Interviewer: The starting design is an antibody Fv against a PqqD family protein from Novosphingobium sp. TH158.

Target: MAMTEHTRISRRETVVSADVSDDAILLDIDSGYFFQLNRTAARIWRLLETPQTLGELTHSLRSSFPADGDAIPADLHVFVADLVDRGIVVAAAG

Starting design: VH: EVQLQQSGPELVKPGASVKISCKASGYDFRRYGLHWVKQSHGKSLEWVGYTLAVFDFKGYNQKFKSKATLTLDNSSRTAYMELRSLTSEDSAVYYCVRNLIEQSGAGFDYWGQGTTLTVSS VL: DIKMTQSPSSMYASLGERVTITCKASQGISNELSWFQQKPGKSPKTLIYRASTLYDGVPSRFSGSGSGQDYSLTISSLEYEDMGIYYCLQYRYGPYTFGAGTKLELK

Here is the predicted structure of the unmutated complex.
Amino acid sequence: MAMTEHTRISRRETVVSADVSDDAILLDIDSGYFFQLNRTAARIWRLLETPQTLGELTHSLRSSFPADGDAIPADLHVFVADLVDRGIVVAAAG
Amino acid sequence: EVQLQQSGPELVKPGASVKISCKASGYDFRRYGLHWVKQSHGKSLEWVGYTLAVFDFKGYNQKFKSKATLTLDNSSRTAYMELRSLTSEDSAVYYCVRNLIEQSGAGFDYWGQGTTLTVSS
Amino acid sequence: DIKMTQSPSSMYASLGERVTITCKASQGISNELSWFQQKPGKSPKTLIYRASTLYDGVPSRFSGSGSGQDYSLTISSLEYEDMGIYYCLQYRYGPYTFGAGTKLELK
């Protein structure tokens, strides 16, 4: 799926999470698939407690990491695409 | 340093049960999955299942679901595998192994020393 | 279940030789594959994860490659200490499945 700033990202309902320090551990209770998100990835996950567009996520991340602003859209697209591929989040046209 | 210390070798009769332990140290027990692997005839490796302490979750290979029961004790940082209704086909070395943690997936990094189970009449 | 077909089942090689061992998955596994080495009487040791990432402390003569269904482990110049059995493991889909192993012996 080609993603734009208007693409809506939401958590898949079968995925639960727990915070461990600044990291997060995710588990898909249907498949038993799990992995750890580092601090930056965990922050994106926490923003997705409610559905967000890629544009909204980019804005929130630039506010938190102003020195990284130029790289955020590309890094976010790669990360979100990976989560979609893993079945952790759902991407929908906005 | 990360260590996984397993209980000692077991010699048992068919029909019995055995409970193998794996005590973890040197890392945050809640953050890592702890897997069990069966090695038959010194070569064949099979994944039995895992526990994930932070969720108190147990995942099984369906092949082993009627044979194995996986539990954990967070206070002692110990995982257990009980094998029941033992037959000679259950004779193997059983390993506990820790998940390799990284953002994009999981593999294995630290293996216990193995527990040899011999089921003989 | 994903079948991992590992080749060869055994081989002899000389010191200094380049050795390649392969694993083929019955479907794509998106590089979620590890390689392990097991010496007689010892627990397996992790060599490679994510198909090509060298685990900490593993000699640089080991490398992993591949994608999709087809993966390889290469030892660029065989050393005496490299004798043992080598296994691949896919961890993309449950149940996790291992290759049958490759026994590597020195000539």
């Amino acid at each position: 799926m080609a993603m734009t700033e208007h693409t809506r990202i939401s958590r898949r309902e079968t995925v639960v999470s727990a915070d461990v320090s600044d990291d997060a551990i995710l588990l898909d209770i249907d498949s038993g698939y799990f992995f750890q998100l580092n601090r930056t990835a965990a922050r994106i996950w926490r923003l997705l407690e409610t559905p967000q567009t890629l544009g909204e996520l980019t804005h929130s991340l630039r506010s938190s990491f102003p020195a990284d602003g130029d790289a955020i859209p590309a890094d976010l697209h790669v990360f979100v695409a990976d989560l979609v591929d893993r079945g952790i989040v759902v991407a929908a046209a906005g | 340093e990360v260590q996984l210390q397993q209980s000692g070798p077991e010699l048992v009769k068919p029909g019995a049960s055995v409970k193998i332990s794996c005590k973890a140290s040197g890392y945050d027990f809640r953050r890592y999955g702890l897997h069990w692997v069966k090695q038959s005839h010194g070569k064949s490796l099979e994944w039995v299942g895992y526990t994930l302490a932070v969720f108190d979750f147990k995942g099984y290979n369906q092949k082993f679901k009627s044979k194995a029961t996986l539990t954990l004790d967070n206070s002692s940082r110990t995982a257990y595998m009980e094998l029941r209704s033992l037959t000679s086909e259950d004779s193997a070395v059983y390993y506990c192994v820790r998940n390799l943690i990284e953002q994009s997936g999981a593999g294995f990094d630290y293996w216990g020393q193995g527990t040899t189970l011999t089921v003989s009449s | 279940d994903i079948k991992m077909t590992q080749s060869p089942s055994s081989m002899y090689a000389s010191l200094g030789e380049r050795v390649t061992i392969t694993c083929k998955a019955s479907q794509g596994i998106s590089n979620e594959l590890s390689w392990f080495q097991q010496k007689p009487g010892k627990s397996p040791k992790t060599l490679i994860y994510r198909a090509s990432t060298l685990y900490d402390g593993v000699p640089s003569r080991f490398s992993g490659s591949g994608s999709g269904q087809d993966y390889s482990l290469t030892i660029s110049s065989l050393e005496y200490e490299d004798m043992g059995i080598y296994y691949c493991l896919q961890y993309r889909y449950g149940p996790y499945t291992f290759g049958a192993g490759t026994k590597l012996e020195l000539k």

How does the antibody sit?

Designer: Mostly against the target's strands. HC and LC mark the antibody's heavy and light chains, each numbered sequentially, and unprefixed residues are the target's. HC Phe55 covers Val16, Ser17, Ala18, Ile25 and Leu27, while HC Tyr50, HC Leu52 and HC Asn99 gather around Phe34. HC Arg31 forms a salt bridge with Asp23. On a target helix, LC Glu32 pairs with Arg86, and LC Arg92 hydrogen-bonds to the Asp85 backbone. All structures and binding effects here are computed and would need confirming by experiment.

Interviewer: What does HC E102H do in CDR-H3?

Designer: Predicted affinity decreases. The glutamate only grazes Gln36, and the histidine variant cannot be placed reliably, so the contacts leave the loss unexplained.

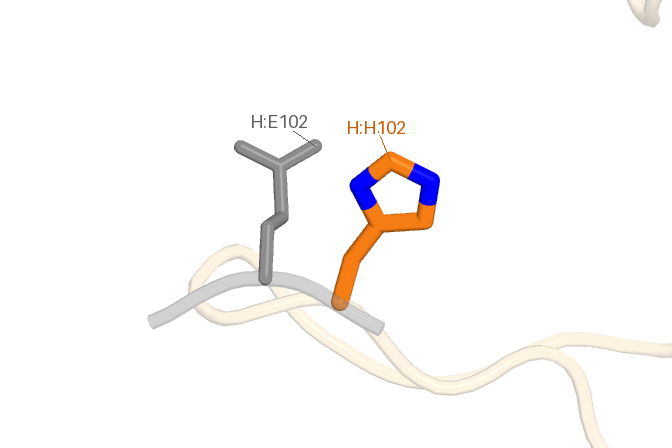
HC E102H, with the old side chain gray and the new one orange; target residues, blue in close-ups, are too distant to appear here. The close-ups each come from a single predicted structure, whose polar contacts are dashed; only those that persist from model to model count as bonds in the text.

Interviewer: And HC F57H, in CDR-H2?

Designer: It is predicted to impair binding. The phenylalanine lies against Leu27 and Gly32. The variant's pose is uncertain, but a smaller, more polar ring may suit that leucine less well.

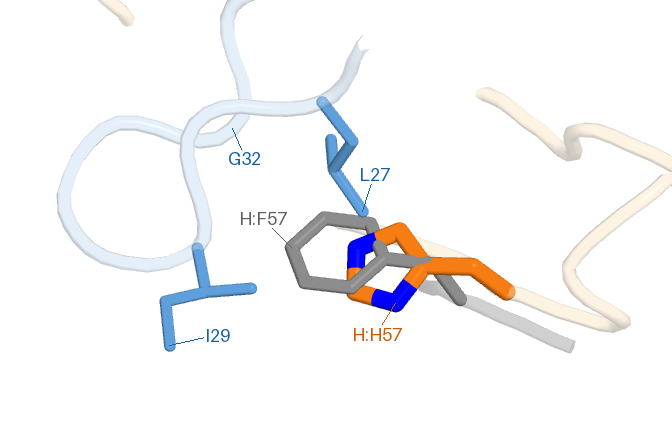
HC F57H beside target Leu27, Ile29 and Gly32.

Interviewer: What about HC F57I?

Designer: Predicted binding is much weaker, again without a dependable pose. Isoleucine is hydrophobic but branched, so the two substitutions together suggest that this surface prefers a broad, flat, nonpolar ring.

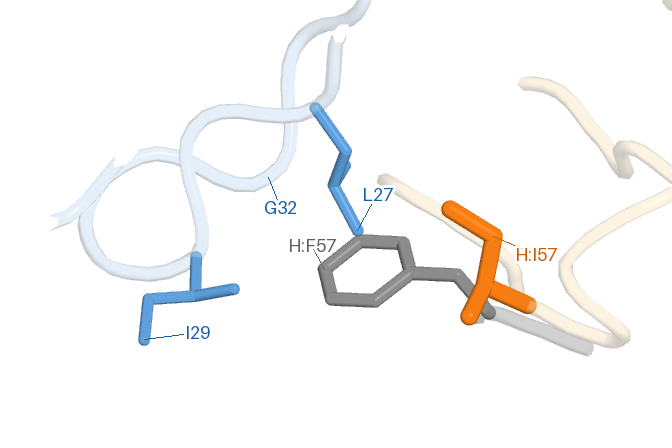
HC F57I beside target Leu27, Ile29 and Gly32.

Interviewer: How does HC G33Y fare in CDR-H1?

Designer: It is expected to hurt badly. The glycine just brushes Phe34, and no clear binding arrangement emerges with tyrosine. There may be too little room for a ring.

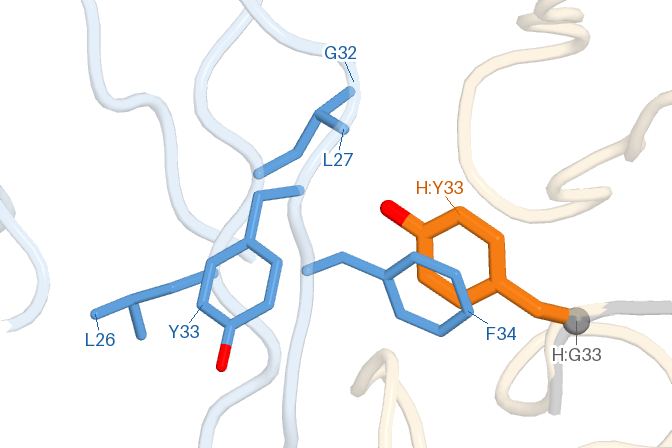
HC G33Y overlaid on the earlier pose, with target Leu27, Tyr33 and Phe34.

Interviewer: And HC G33W?

Designer: Predicted affinity decreases sharply here too. Tryptophan's contacts cannot be assigned with confidence, but both results fit crowding near Phe34. Small replacements remain untested.

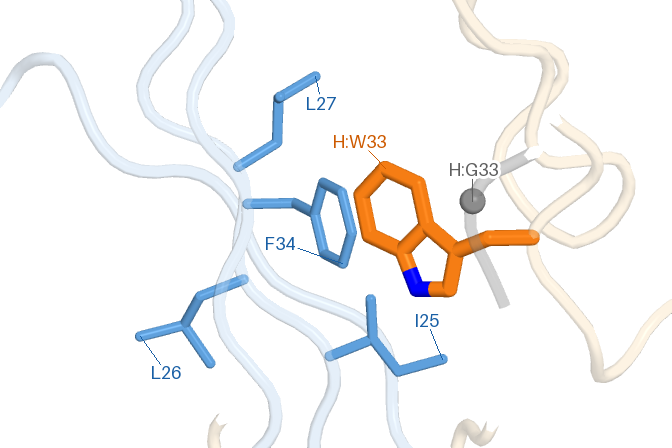
HC G33W with target Ile25, Leu26, Leu27 and Phe34.

Interviewer: What happens with HC Y50H in CDR-H2?

Designer: Predicted binding is essentially unchanged. Like tyrosine, histidine rests on Phe34 and hydrogen-bonds to the Gly32 backbone, so either ring apparently supplies a suitable donor. The working design keeps tyrosine.

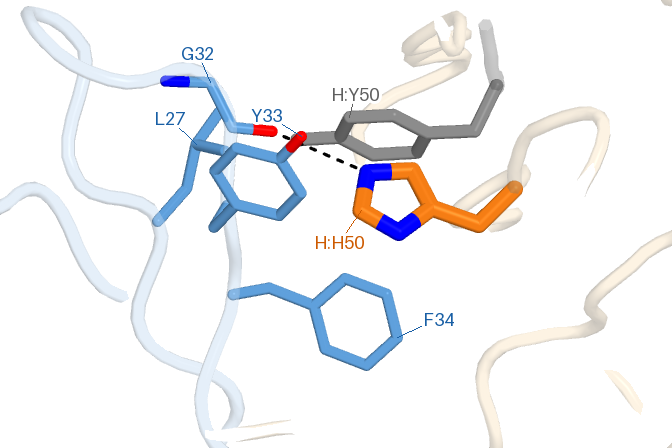
HC Y50H with target Leu27, Gly32, Tyr33 and Phe34.

Interviewer: And HC N99W, in CDR-H3?

Designer: That edit is predicted to impair binding. The compact asparagine fits against Phe34, whereas tryptophan leaves the pose unresolved. Excess bulk is a plausible cause.

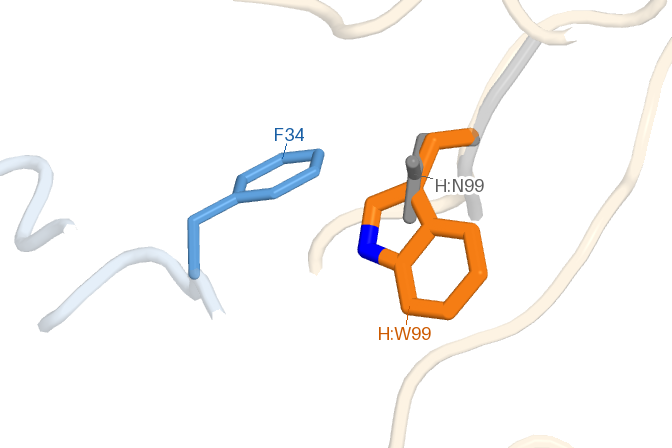
HC N99W overlaid on the earlier pose, beside target Phe34.

Interviewer: What does HC I101S do in that loop?

Designer: Predicted affinity increases greatly, and this becomes the working design. Isoleucine leans on Gln36, while serine merely skims Phe34. The gains lie elsewhere: HC Glu102 settles against Gln36, HC Gln103 against Phe35, and HC Phe55 against Leu26. The smaller residue may let the loop seat better, despite the loss of the LC links to Asp85 and Arg86.

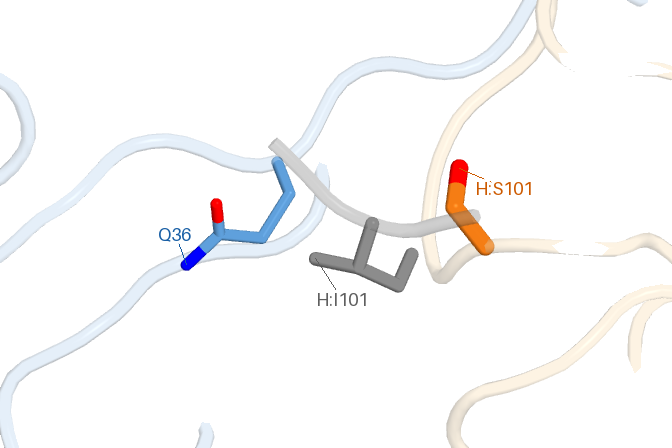
HC I101S beside target Gln36.

Interviewer: How about HC R31T in CDR-H1?

Designer: It is expected to help, and it joins the working design. By this stage the arginine touches Val20 and Ile25 without its initial salt bridge. Threonine keeps the Ile25 contact, and HC Glu102 switches from packing against Gln36 to hydrogen-bonding with it. A short, uncharged residue may better suit this nonpolar patch.

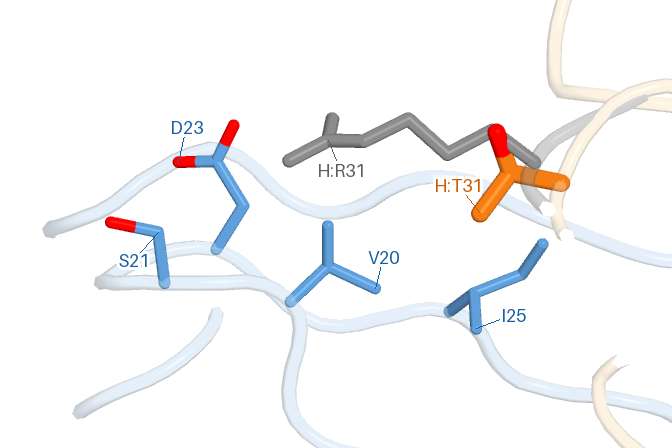
HC R31T with target Val20, Ser21, Asp23 and Ile25.

Interviewer: What comes of HC T31R/S104G together with LC R92K?

Designer: Predicted binding is far weaker, and the pose shifts. HC Arg31 meets Val20 instead of Ile25. HC Ser104 lies against Tyr33 and Phe34 and hydrogen-bonds to the latter's backbone, whereas glycine retains only a glancing touch on Tyr33. In CDR-L3, LC Arg92 brushes Tyr33, but lysine finds no lasting partner. Losing the backbone bonds could matter, though the edits' effects cannot be separated.

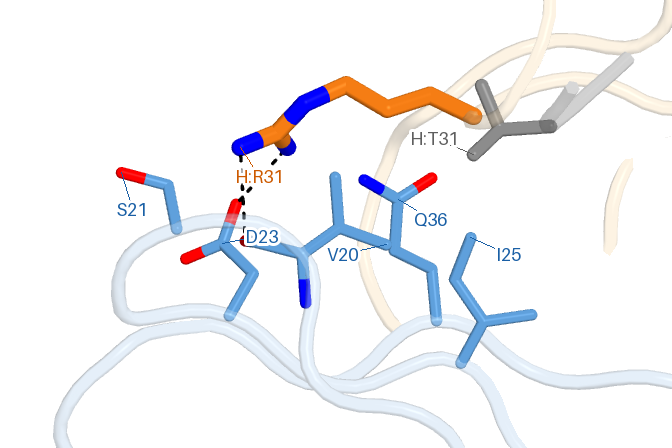
HC T31R with target Val20, Asp23, Ile25 and Gln36.

Interviewer: And HC S101N/S104F/G105P, all in CDR-H3?

Designer: The combination is predicted to improve binding, and all three edits enter the working design. In a shifted pose, HC Asn101 hydrogen-bonds to Gln36, replacing serine's faint Phe34 contact. HC Phe104 trades serine's hold on Tyr33 and Phe34 for a largely hydrophobic site between strand and helix, formed by Phe35, Leu37, Phe79, Leu83 and Arg86. Its backbone also pairs with that of Gln36. HC Pro105 rests on Tyr33 and Phe35, where glycine hardly reaches Tyr33.

Elsewhere, HC His35 meets Phe34, and HC Gln103 engages Leu37 and the Asn38 backbone. In exchange, HC Val54 leaves Ile25, HC Phe55 leaves Leu26, and HC Glu102 loses its hydrogen bond. Burying a ring and stiffening the loop may both contribute, but this variant isolates neither.

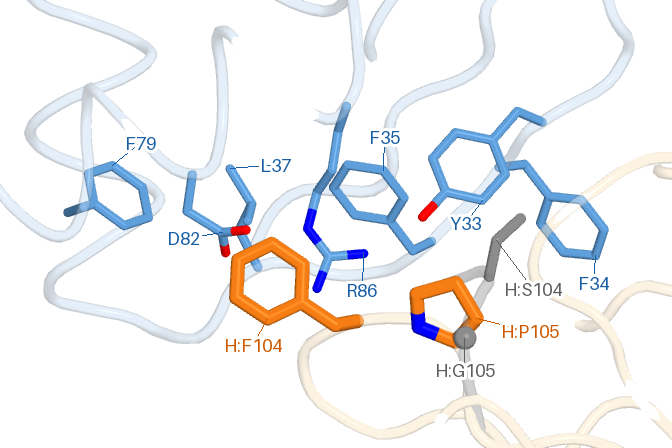
HC S104F/G105P with the old binder overlaid on the new pose, near target Tyr33, Phe35, Leu37, Phe79 and Arg86.

Interviewer: What about HC F104V?

Designer: Predicted affinity decreases. Valine only skims Phe35, Asp82 and Arg86 at the site the ring fills. HC His35 and HC Gln103 lose their packing on Phe34 and Leu37 respectively, although LC Glu32 gains contact with Tyr33. This single edit supports keeping phenylalanine, probably for its reach.

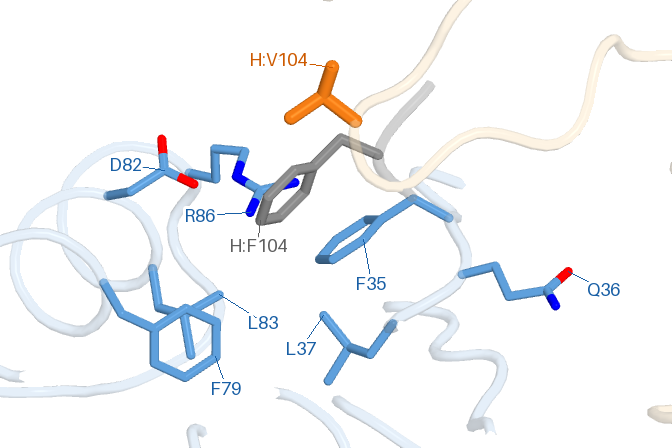
HC F104V among target Phe35, Leu37, Phe79, Asp82, Leu83 and Arg86.

Interviewer: How does HC Y50F/E102Y/P105L fare?

Designer: It is expected to hurt considerably. HC Phe50 touches Gly32 and Phe34 but lacks the hydroxyl that bonds to the Gly32 backbone. HC Tyr102 stays peripheral like the glutamate, grazing Gln36 and now Asn38. HC Leu105 keeps proline's Tyr33 contact but swaps Phe35 for Phe34.

Backbone pairing with Gln36 moves from HC Phe104 to HC Asn101 and HC Gln103. HC Asn101 also loses its earlier Gln36 bond and meets Phe34, which HC His35 leaves. The rearranged loop or the missing hydroxyl could be responsible, but no edit can be singled out.

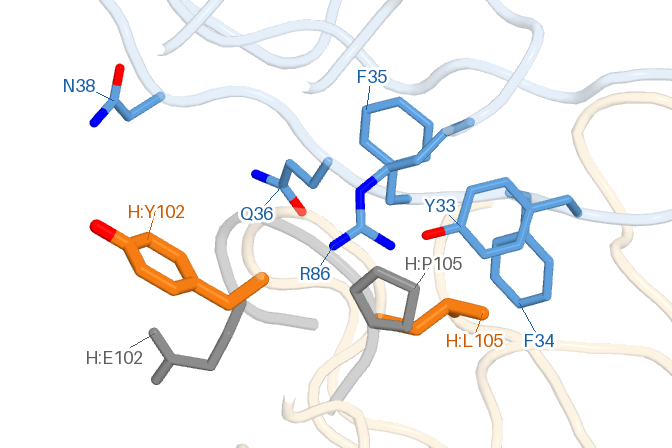
HC E102Y/P105L with target Tyr33, Phe34, Phe35, Gln36 and Asn38.

Interviewer: What does HC F55Y do in CDR-H2?

Designer: Predicted binding is much weaker. Tyrosine still covers Val16, Ser17 and Leu27, but replaces packing on Ala18 and Ile25 with hydrogen bonds to their backbones. HC His35 loses Phe34, and HC Phe104 loses its Gln36 backbone bond. The new bonds may not repay the cost of stripping water from the hydroxyl and accommodating it.

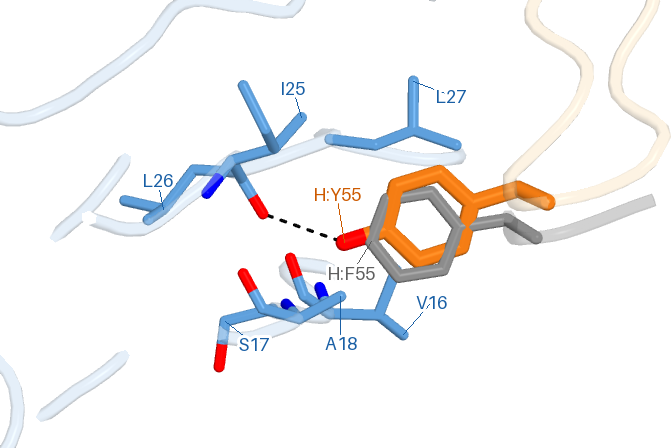
HC F55Y with target Val16, Ser17, Ala18, Ile25 and Leu27.

Interviewer: And HC F55Q?

Designer: It is predicted to impair binding severely. Of the ring's partners, glutamine keeps only Ala18. HC Phe57 moves from Ile29 and Gly32 to Val16 and Ile25, HC Val54 regains Ile25, and HC Asn99 loses Phe34. As with tyrosine, added polarity seems ill suited to this patch.

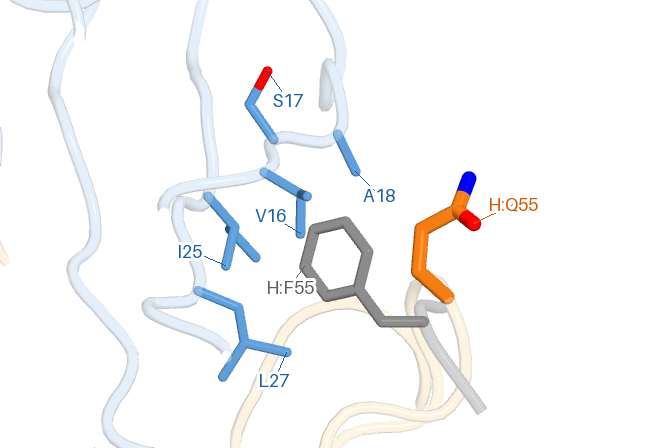
HC F55Q with target Val16, Ser17, Ala18, Ile25 and Leu27.

Interviewer: Which design comes out best overall?

Designer: The one carrying HC R31T/I101N/S104F/G105P. Its predicted binding is far stronger than the starting design's, and its interface is modelled with confidence.

Final design: VH: EVQLQQSGPELVKPGASVKISCKASGYDFRTYGLHWVKQSHGKSLEWVGYTLAVFDFKGYNQKFKSKATLTLDNSSRTAYMELRSLTSEDSAVYYCVRNLNEQFPAGFDYWGQGTTLTVSS VL: DIKMTQSPSSMYASLGERVTITCKASQGISNELSWFQQKPGKSPKTLIYRASTLYDGVPSRFSGSGSGQDYSLTISSLEYEDMGIYYCLQYRYGPYTFGAGTKLELK

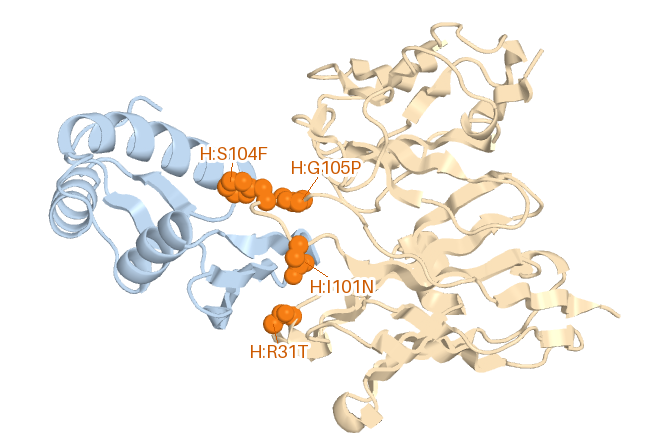
The whole final complex, with the target pale blue, the binder pale orange and the side chains of HC R31T/I101N/S104F/G105P as orange spheres.

Interviewer: What does this target want from a binder?

Designer: The predictions favor nonpolar rings at two sites: HC Phe55 and HC Phe57 on the strands around Leu27, and HC Phe104 between strand and helix. Near Phe34, they favor compact HC Gly33 and HC Asn99, and accept either tyrosine or histidine as a hydrogen-bonding ring at HC position 50.

The favored design also places a short HC Thr31 on Val20 and HC Pro105 on Tyr33 and Phe35. HC Asn101 and the HC Phe104 backbone bond to Gln36, and HC Gln103 bonds to Asn38. The LC links to Asp85 and Arg86 are present again, though predicted affinity can rise without them.

The predictions argue against large rings at HC positions 33 and 99, polar groups at 55, histidine or isoleucine at 57, isoleucine at 101, and shrinking the ring at 104. They also caution against gaining hydrogen bonds at the expense of well-fitted hydrophobic packing.